User: The target is a protein-tyrosine-phosphatase from Heteroscleromorpha.

Target sequence: MQSTARDFWKTVYDRKCGVVVMPCDLVESGKDVCYKYWPSSGVQQVGEYTVDMLGEEKLEGFTIRTFGVLHKKTNKSHQVQQIHIQGWRPDGQCSNLGTITAVIGEVTKIQQRTGNNPILVHCSDTVSRSGMFCAIATTIERCKTEGVVDVFQVVKALRVQKPGAVRTVAQYHTLFETVLVYLDSFDTYGNFQDI

Starting minibinder: MKRLRFKASAKLFEFDDGSKHVRVAATLRDANGREFALSASELADPDGPVSDLDDETKIEIEVEVESDSPAAVLRALYERLREYLRR

Predicted starting complex, target first:
């Protein structure tokens, strides 16, 4: 819907989002589940905004797109990157946890360049996949900054804003497994001792 | 093969939607004295042995690992914590 696309770009522009994470596909199980709000190439007019596709990089399991968003009346522009994750199932399970950790790494790089501008996470299923992504990202960040892997505290805080997030045993397992995949790739800690 | 022992605690929590989750948490220390906190969580079984954990339950967990790498230890401990949650 054009009104949906306008509302999306208005949010991105008004909040100065540095990165948008889309953990779902446009078409799932043969059904259109998300409106394609971006141009495949070139420039698209979307309400009071001009959206310019500045670049696209396809990686294993996800695609990074860079957009320039011009507000026509003020002639001011904002750059945002979209990370579009493929292959994440609608039930919130992911077959390749390395894809999720790689995406979090790309988000970190973008945040370093853009001064910690807001991150927008959106999905046709606003609870399962977006909730899992947010929980994973937050858990990893706490590990990096505080030396804590406490999946429960992250889930508890997340469910205040997303009441149905992380509600199955499989989702808890996936959350923790993804953190272990992240830790194994960076060897952040020395060997643990017997207490 | 190494055997490591950890102290952990278990507690039941209820969320706003009425669902109950059990958290089991342990503190680990690496060779440099850096502390690491680890928790495992899972939906509480309404008829299970953890359904009445208003009080904190102290437990001791032993794991066996072929490698003392941090990831191997964390994975082994997490799996053992999950086994405790399901009893």
């Amino acid at each position: 819907m054009q009104s949906t696309a306008r509302d999306f770009w208005k949010t991105v522009y008004d909040r100065k989002c540095g990165v948008v994470v889309m953990p779902c596909d446009l078409v799932e199980s043969g059904k259109d589940v998300c409106y394609k709000y971006w141009p495949s190439s070139g420039v698209q007019q979307v309400g009071e905004y001009t959206v310019d596709m500045l670049g696209e990089e396809k990686l294993e399991g996800f695609t990074i797109r860079t957009f320039g968003v011009l507000h026509k009346k003020t002639n001011k522009s904002h750059q945002v990157q979209q990370i579009h994750i493929q292959g994440w199932r609608p039930d919130g399970q992911c077959s390749n946890l390395g894809t999720i950790t790689a995406v979090i790494g790309e988000v970190t790089k973008i945040q370093q360049r853009t001064g910690n501008n807001p991150i927008l996470v959106h999905c046709s299923d606003t609870v399962s996949r977006s909730g899992m992504f947010c929980a994973i990202a937050t858990t990893i960040e706490r590990c990096k900054t505080e030396g804590v892997v406490d999946v429960f505290q992250v889930v508890k805080a997340l469910r205040v804003q997303k009441p149905g997030a992380v509600r199955t045993v499989a989702q808890y397992h996936t959350l923790f497994e993804t953190v272990l995949v992240y830790l194994d790739s960076f060897d952040t800690y020395g060997n643990f001792q017997d207490i | 093969m190494k055997r490591l022992r950890f102290k952990a605690s278990a507690k039941l929590f209820e969320f706003d939607d009425g669902s109950k989750h059990v958290r089991v948490a342990a503190t680990l220390r690496d060779a440099n004295g850096r502390e690491f906190a680890l928790s495992a969580s899972e939906l509480a079984d309404p008829d299970g042995p953890v359904s009445d954990l208003d009080d904190e339950t102290k437990i001791e967990i032993e794991v066996e690992v072929e490698s003392d790498s941090p990831a191997a230890v964390l994975r082994a401990l997490y799996e053992r914590l999950r086994e405790y949650l399901r009893r």

Reply: All structures and outcomes here come from prediction, not from measurement.

User: The binder's Ala37 and Ser39, on strand 4, pair with the backbone of target Val149, while its helical Arg75 forms a salt bridge with target Glu177. Can the A37L/S39H/R75W variant be expected to out-bind this parent sequence?

Reply: No, it falls far short in the prediction. No reliable pose emerges, so contacts cannot show which mutation is responsible.

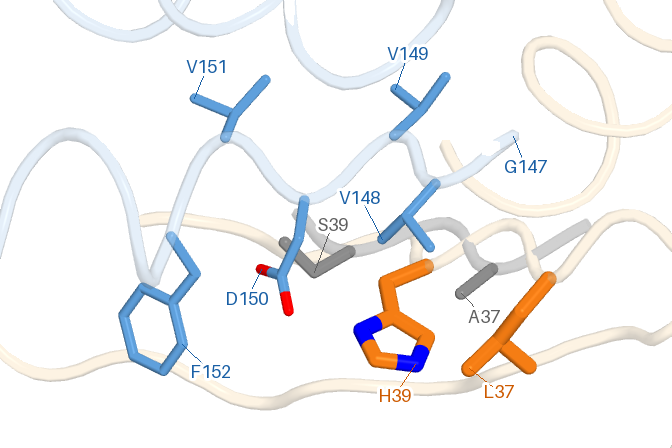
S39H and A37L, old side chains gray and new orange, with target residues Gly147 to Phe152 in blue. In every panel, a dashed line is a polar contact in that particular model; only those that persist from model to model count as bonds in the text.

User: Binder His21, on strand 3, touches target Phe152 and Tyr172, and helical Tyr78 meets target His173 and Phe176. Is it true that H21N/Y78W would leave predicted binding unaffected?

Reply: No, it would rise, and this becomes the parent sequence. Asn21 keeps only Phe152, while Trp78 also reaches target Glu177 and Leu180. The larger ring plausibly covers that target helix better, though neither mutation is tested alone.

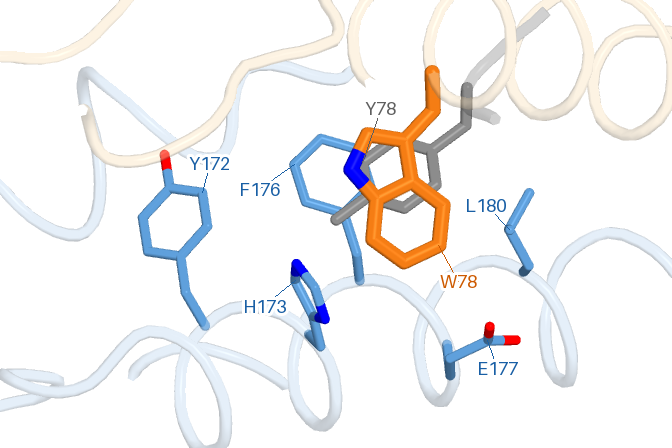
Y78W with target His173, Phe176, Glu177 and Leu180.

User: Binder Phe15, on strand 2, lies against target Phe152, Val155, Lys156 and Arg159, and the binder's loop residue Asp17 pairs with that arginine. Is F15V/D17N predicted to make a worse binder?

Reply: Yes, modelled binding is worse. Val15 only grazes target Arg167, and Asn17 has no stable partner. Losing the ring, the salt bridge or both probably explains it.

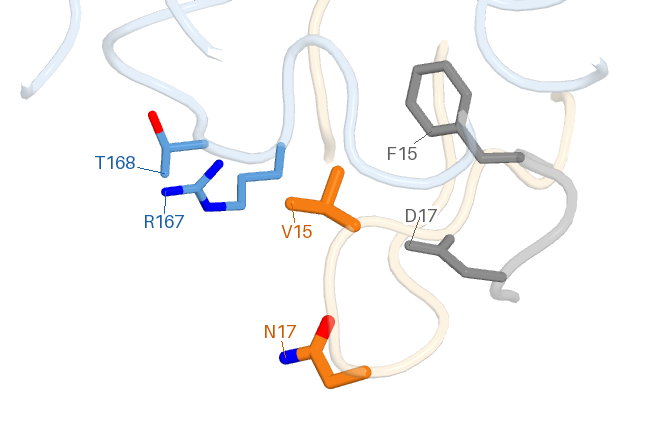
F15V and D17N near target Arg167 and Thr168, with the old binder overlaid on the new pose.

User: Binder Ser41, on strand 4, hydrogen-bonds to target Tyr172, and helical Leu74 rests on target Phe176 and Leu180. Is the S41N/L74E variant predicted to bind more tightly?

Reply: No; computed binding is far weaker, with no dependable pose. A carboxylate on that hydrophobic patch is a likely cause, although Asn41 may contribute.

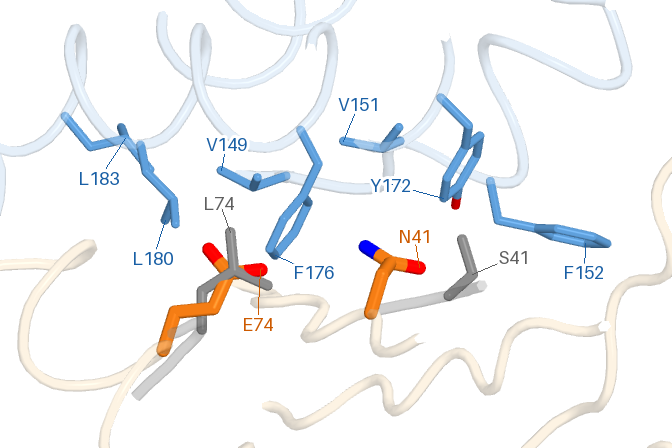
L74E and S41N with target Tyr172, Phe176 and Leu180.

User: F15N/D17V replaces the same binder ring and acid beside target Arg159. Would it be expected to raise or lower binding?

Reply: Lower it, most likely. The binder shifts, leaving Asn15 just brushing target Arg159 and Val17 brushing target Arg167. A small amide seems a poor substitute for broad aromatic packing, and the salt bridge is gone too.

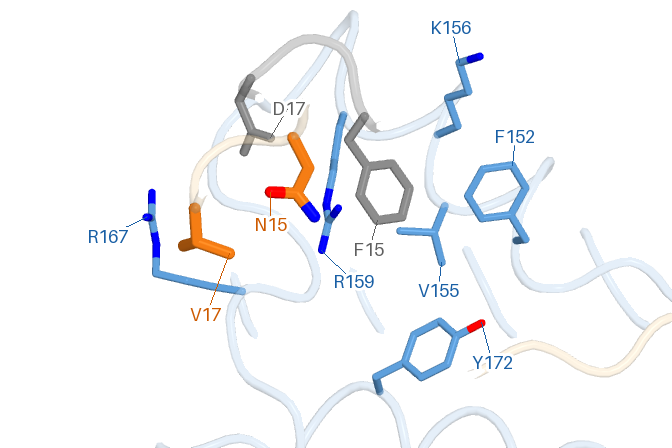
F15N and D17V with target Phe152, Lys156, Arg159 and Arg167.

User: Binder Phe15 and Trp78 cover the patches around target Phe152 and Phe176, respectively. Does the F15E/W78Y variant lose predicted affinity?

Reply: Yes, the computed loss is large, and the pose is uncertain. The starting design docks with Tyr78, so suspicion falls mainly on the charge at position 15.

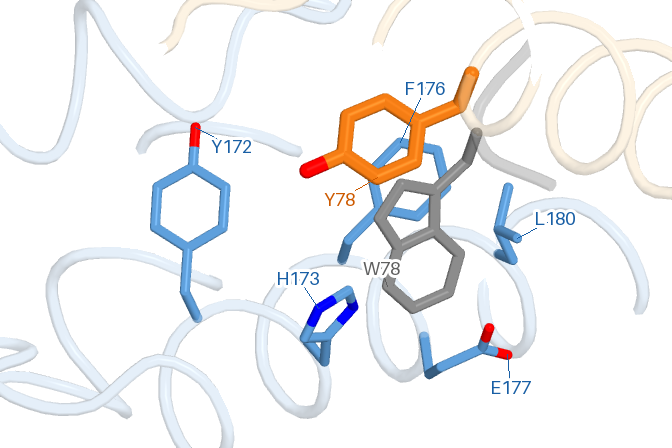
W78Y with target His173, Phe176, Glu177 and Leu180.

User: Binder Phe36, on strand 4, touches target Gly147, and Trp78 spans the target helix from His173 to Leu180. Can the F36G/W78H variant out-bind the parent sequence in the model?

Reply: No, it is predicted to fall far short, without a convincing pose. Glycine may loosen the strand, and histidine offers less nonpolar surface than tryptophan.

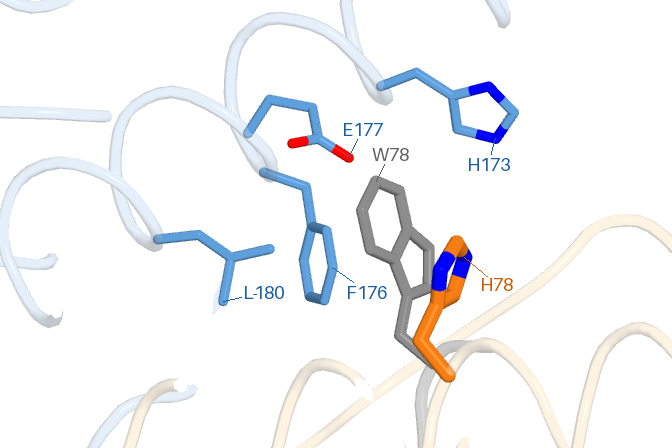
W78H with target His173, Phe176, Glu177 and Leu180.

User: In the binder's helix, Pro70 skims target Leu183 and Asp187, while Arg75 now touches target Leu180 and pairs with Asp184. Would P70A/R75F leave predicted binding unaffected?

Reply: No, it would drop sharply. No trustworthy pose shows why, but phenylalanine cannot keep the salt bridge, and proline may help start the helix.

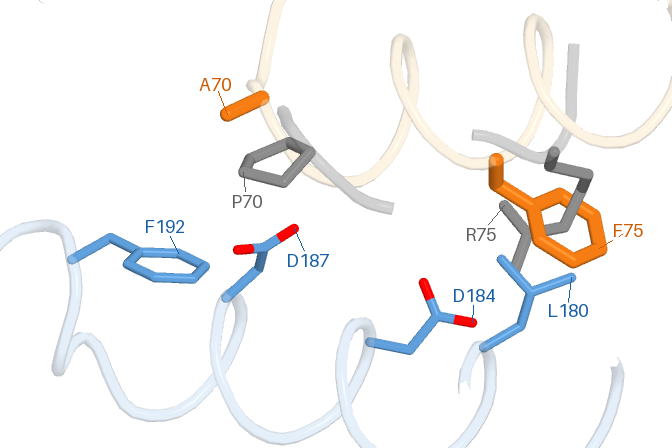
R75F and P70A overlaid on the parent's pose, near target Leu180, Asp184 and Asp187.

User: Binder Phe15 covers the target's Phe152 patch, Leu43 on strand 4 meets target Val169 and Tyr172, and helical Arg82 grazes target His173. Is the F15W/L43M/R82N variant predicted to be a worse binder?

Reply: No, modelled binding is far better, making it the new parent sequence. Trp15 keeps the same four partners, Met43 adds target Arg167 and Thr168, and Asn82 stays marginal. A broader ring and a longer, flexible chain may fill the surface better, but their contributions cannot be separated.

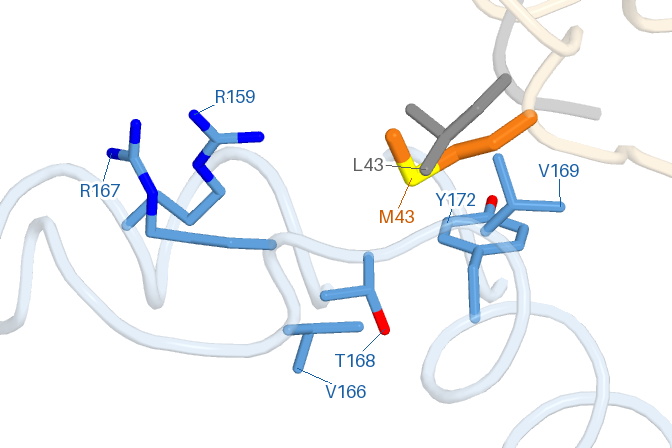
L43M with target Arg167, Thr168, Val169 and Tyr172.

User: Binder Ser41 hydrogen-bonds to target Tyr172, and helical Ala71 sits against target Leu183, Asp184 and Asp187. Is the S41L/A71L variant expected to bind more tightly?

Reply: No; predicted binding is weaker. Leu41 reaches target Phe152 and Leu71 target Phe192, but the pose shifts and binder Asn21 loses its contacts. The added bulk may displace a close fit.

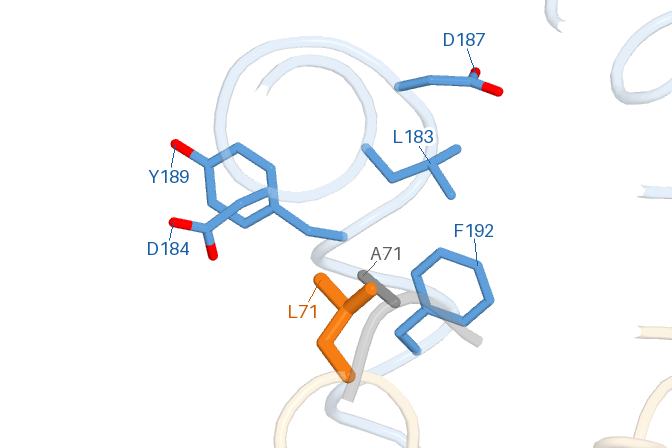
A71L with target Leu183, Asp184, Asp187 and Phe192.

User: The binder's loop residue Asp68 has no consistent partner, and Pro70 just brushes target Asp187. Would D68S/P70L be expected to raise or lower binding?

Reply: Neither; predicted binding is about the same, so the parent sequence stays. Ser68 forms backbone hydrogen bonds with target Asn191 and Phe192, and Leu70 meets target Tyr189 and Phe192. Contacts lost at target Cys143 and Lys156 may offset these gains.

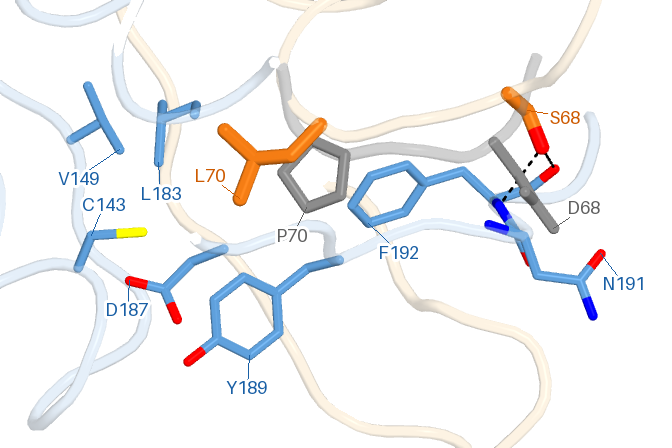
P70L and D68S with target Tyr189, Asn191 and Phe192.

User: Binder Ala37 pairs with the backbone of target Gly147 and Val149, and loop residue Ser69 touches target Asp187. Does the A37L/S69T variant lose predicted affinity?

Reply: No, computed affinity is preserved, though neither mutation is carried forward. Leu37 keeps the pairing and adds target Val148, while Thr69 hardly reaches Asp187. Position 37 probably tolerates the change because its backbone does the work.

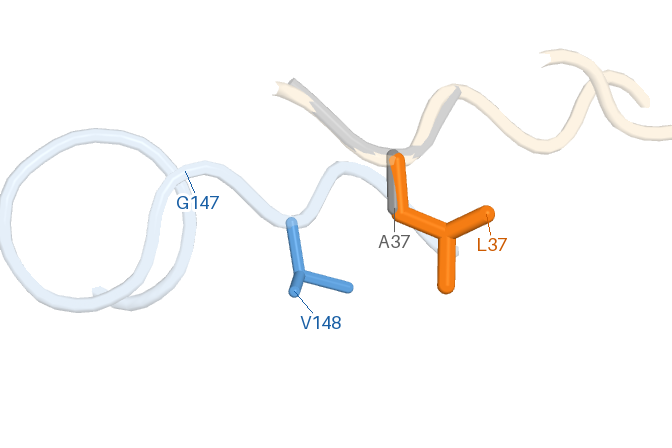
A37L with target Gly147 and Val148.

User: On binder strand 4, Phe36 contacts target Cys143, Gly147 and Phe192, and Ala40 skims target Phe176. Binder Ser69 touches target Asp187. Is F36W/A40V/S69T predicted to make a worse binder?

Reply: Yes, far worse in the model. Trp36 trades Phe192 for target Phe186, Val40 presses on Phe176, and binder Asn21 loses target Tyr172. Since the previous variant tolerates S69T, extra bulk at 36 or 40 is the likelier cause.

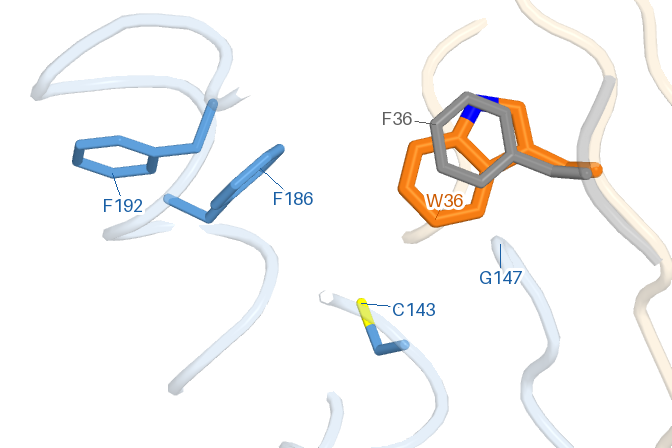
F36W with target Cys143, Gly147, Phe186 and Phe192.

User: Binder Trp15 covers target Phe152, Val155, Lys156 and Arg159, while Ser39 contacts target Val149 and Asp150. Is the W15V/S39A variant predicted to bind more tightly?

Reply: No; computed binding is much weaker. Ala39 keeps the serine's contacts, but Val15 has no lasting contact and the binder shifts, which points to the missing ring.

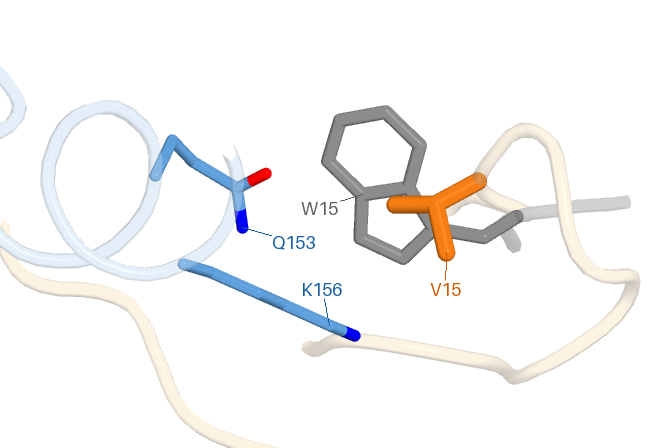
W15V near target Gln153 and Lys156, with the old binder overlaid on the new pose.

User: Binder Phe36, Ala71 and Trp78 sit against target Cys143, Asp187 and Phe176, respectively, among others. Would F36P/A71W/W78H be expected to raise or lower binding?

Reply: Lower it, most likely by a lot. Pro36 makes only glancing contacts and His78 retains just Phe176, although Trp71 reaches target Cys143, Val149 and Phe192. Lost aromatic packing, a proline in the strand and crowding at 71 could each contribute.

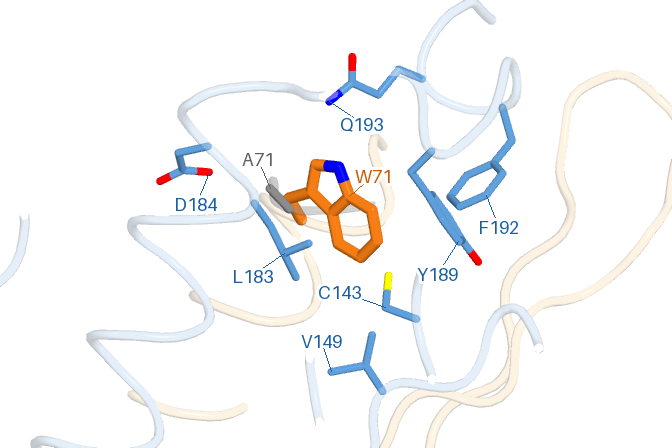
A71W with target Cys143, Val149, Leu183 and Phe192.

User: Binder Ala71 lies beside target Asp184 and Asp187, and Leu74 nestles against target Val149, Phe176 and Leu180. Does the A71E/L74K variant lose predicted affinity?

Reply: Yes, the modelled loss is large, and no clear pose remains. Glu71 would plausibly repel the aspartates, while Lys74 would bring charge into a hydrophobic patch.

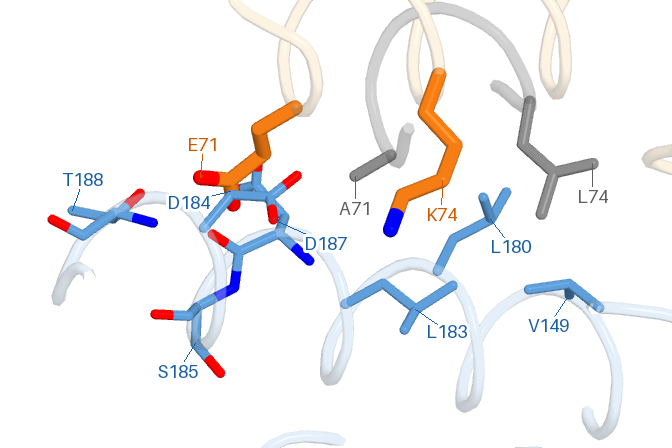
L74K and A71E overlaid on the parent's pose, near target Val149, Leu180, Asp184 and Asp187.

User: Which design is best overall?

Reply: The one carrying H21N, Y78W, F15W, L43M and R82N, which is predicted to bind far better than the start.

Final sequence: MKRLRFKASAKLFEWDDGSKNVRVAATLRDANGREFALSASEMADPDGPVSDLDDETKIEIEVEVESDSPAAVLRALWERLNEYLRR

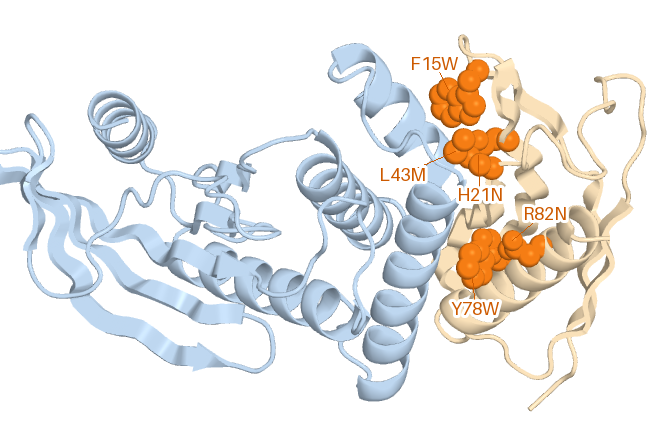
The final complex, with the target pale blue, the binder pale orange and side chains that differ from the start as orange spheres.

User: What does this target want from a binder?

Reply: The predictions favor two large aromatic anchors: binder Trp15 against target Phe152, Val155, Lys156 and Arg159, and binder Trp78 against target His173, Phe176, Glu177 and Leu180. They also favor hydrophobic side chains at binder Phe36, Met43 and Leu74, backbone pairing from positions 37 and 39 to the target's Gly147 to Val149 stretch, and small polar residues at 21 and 41 that hydrogen-bond to target Tyr172.

Because the mutations come in groups, individual effects remain inferences. The predictions disfavor variants that shrink either anchor, put charge at 74, enlarge Ala71 or Ser41, replace Phe36, or swap Arg75 for an aromatic residue. Extra contacts around target Phe192 bring no clear predicted gain.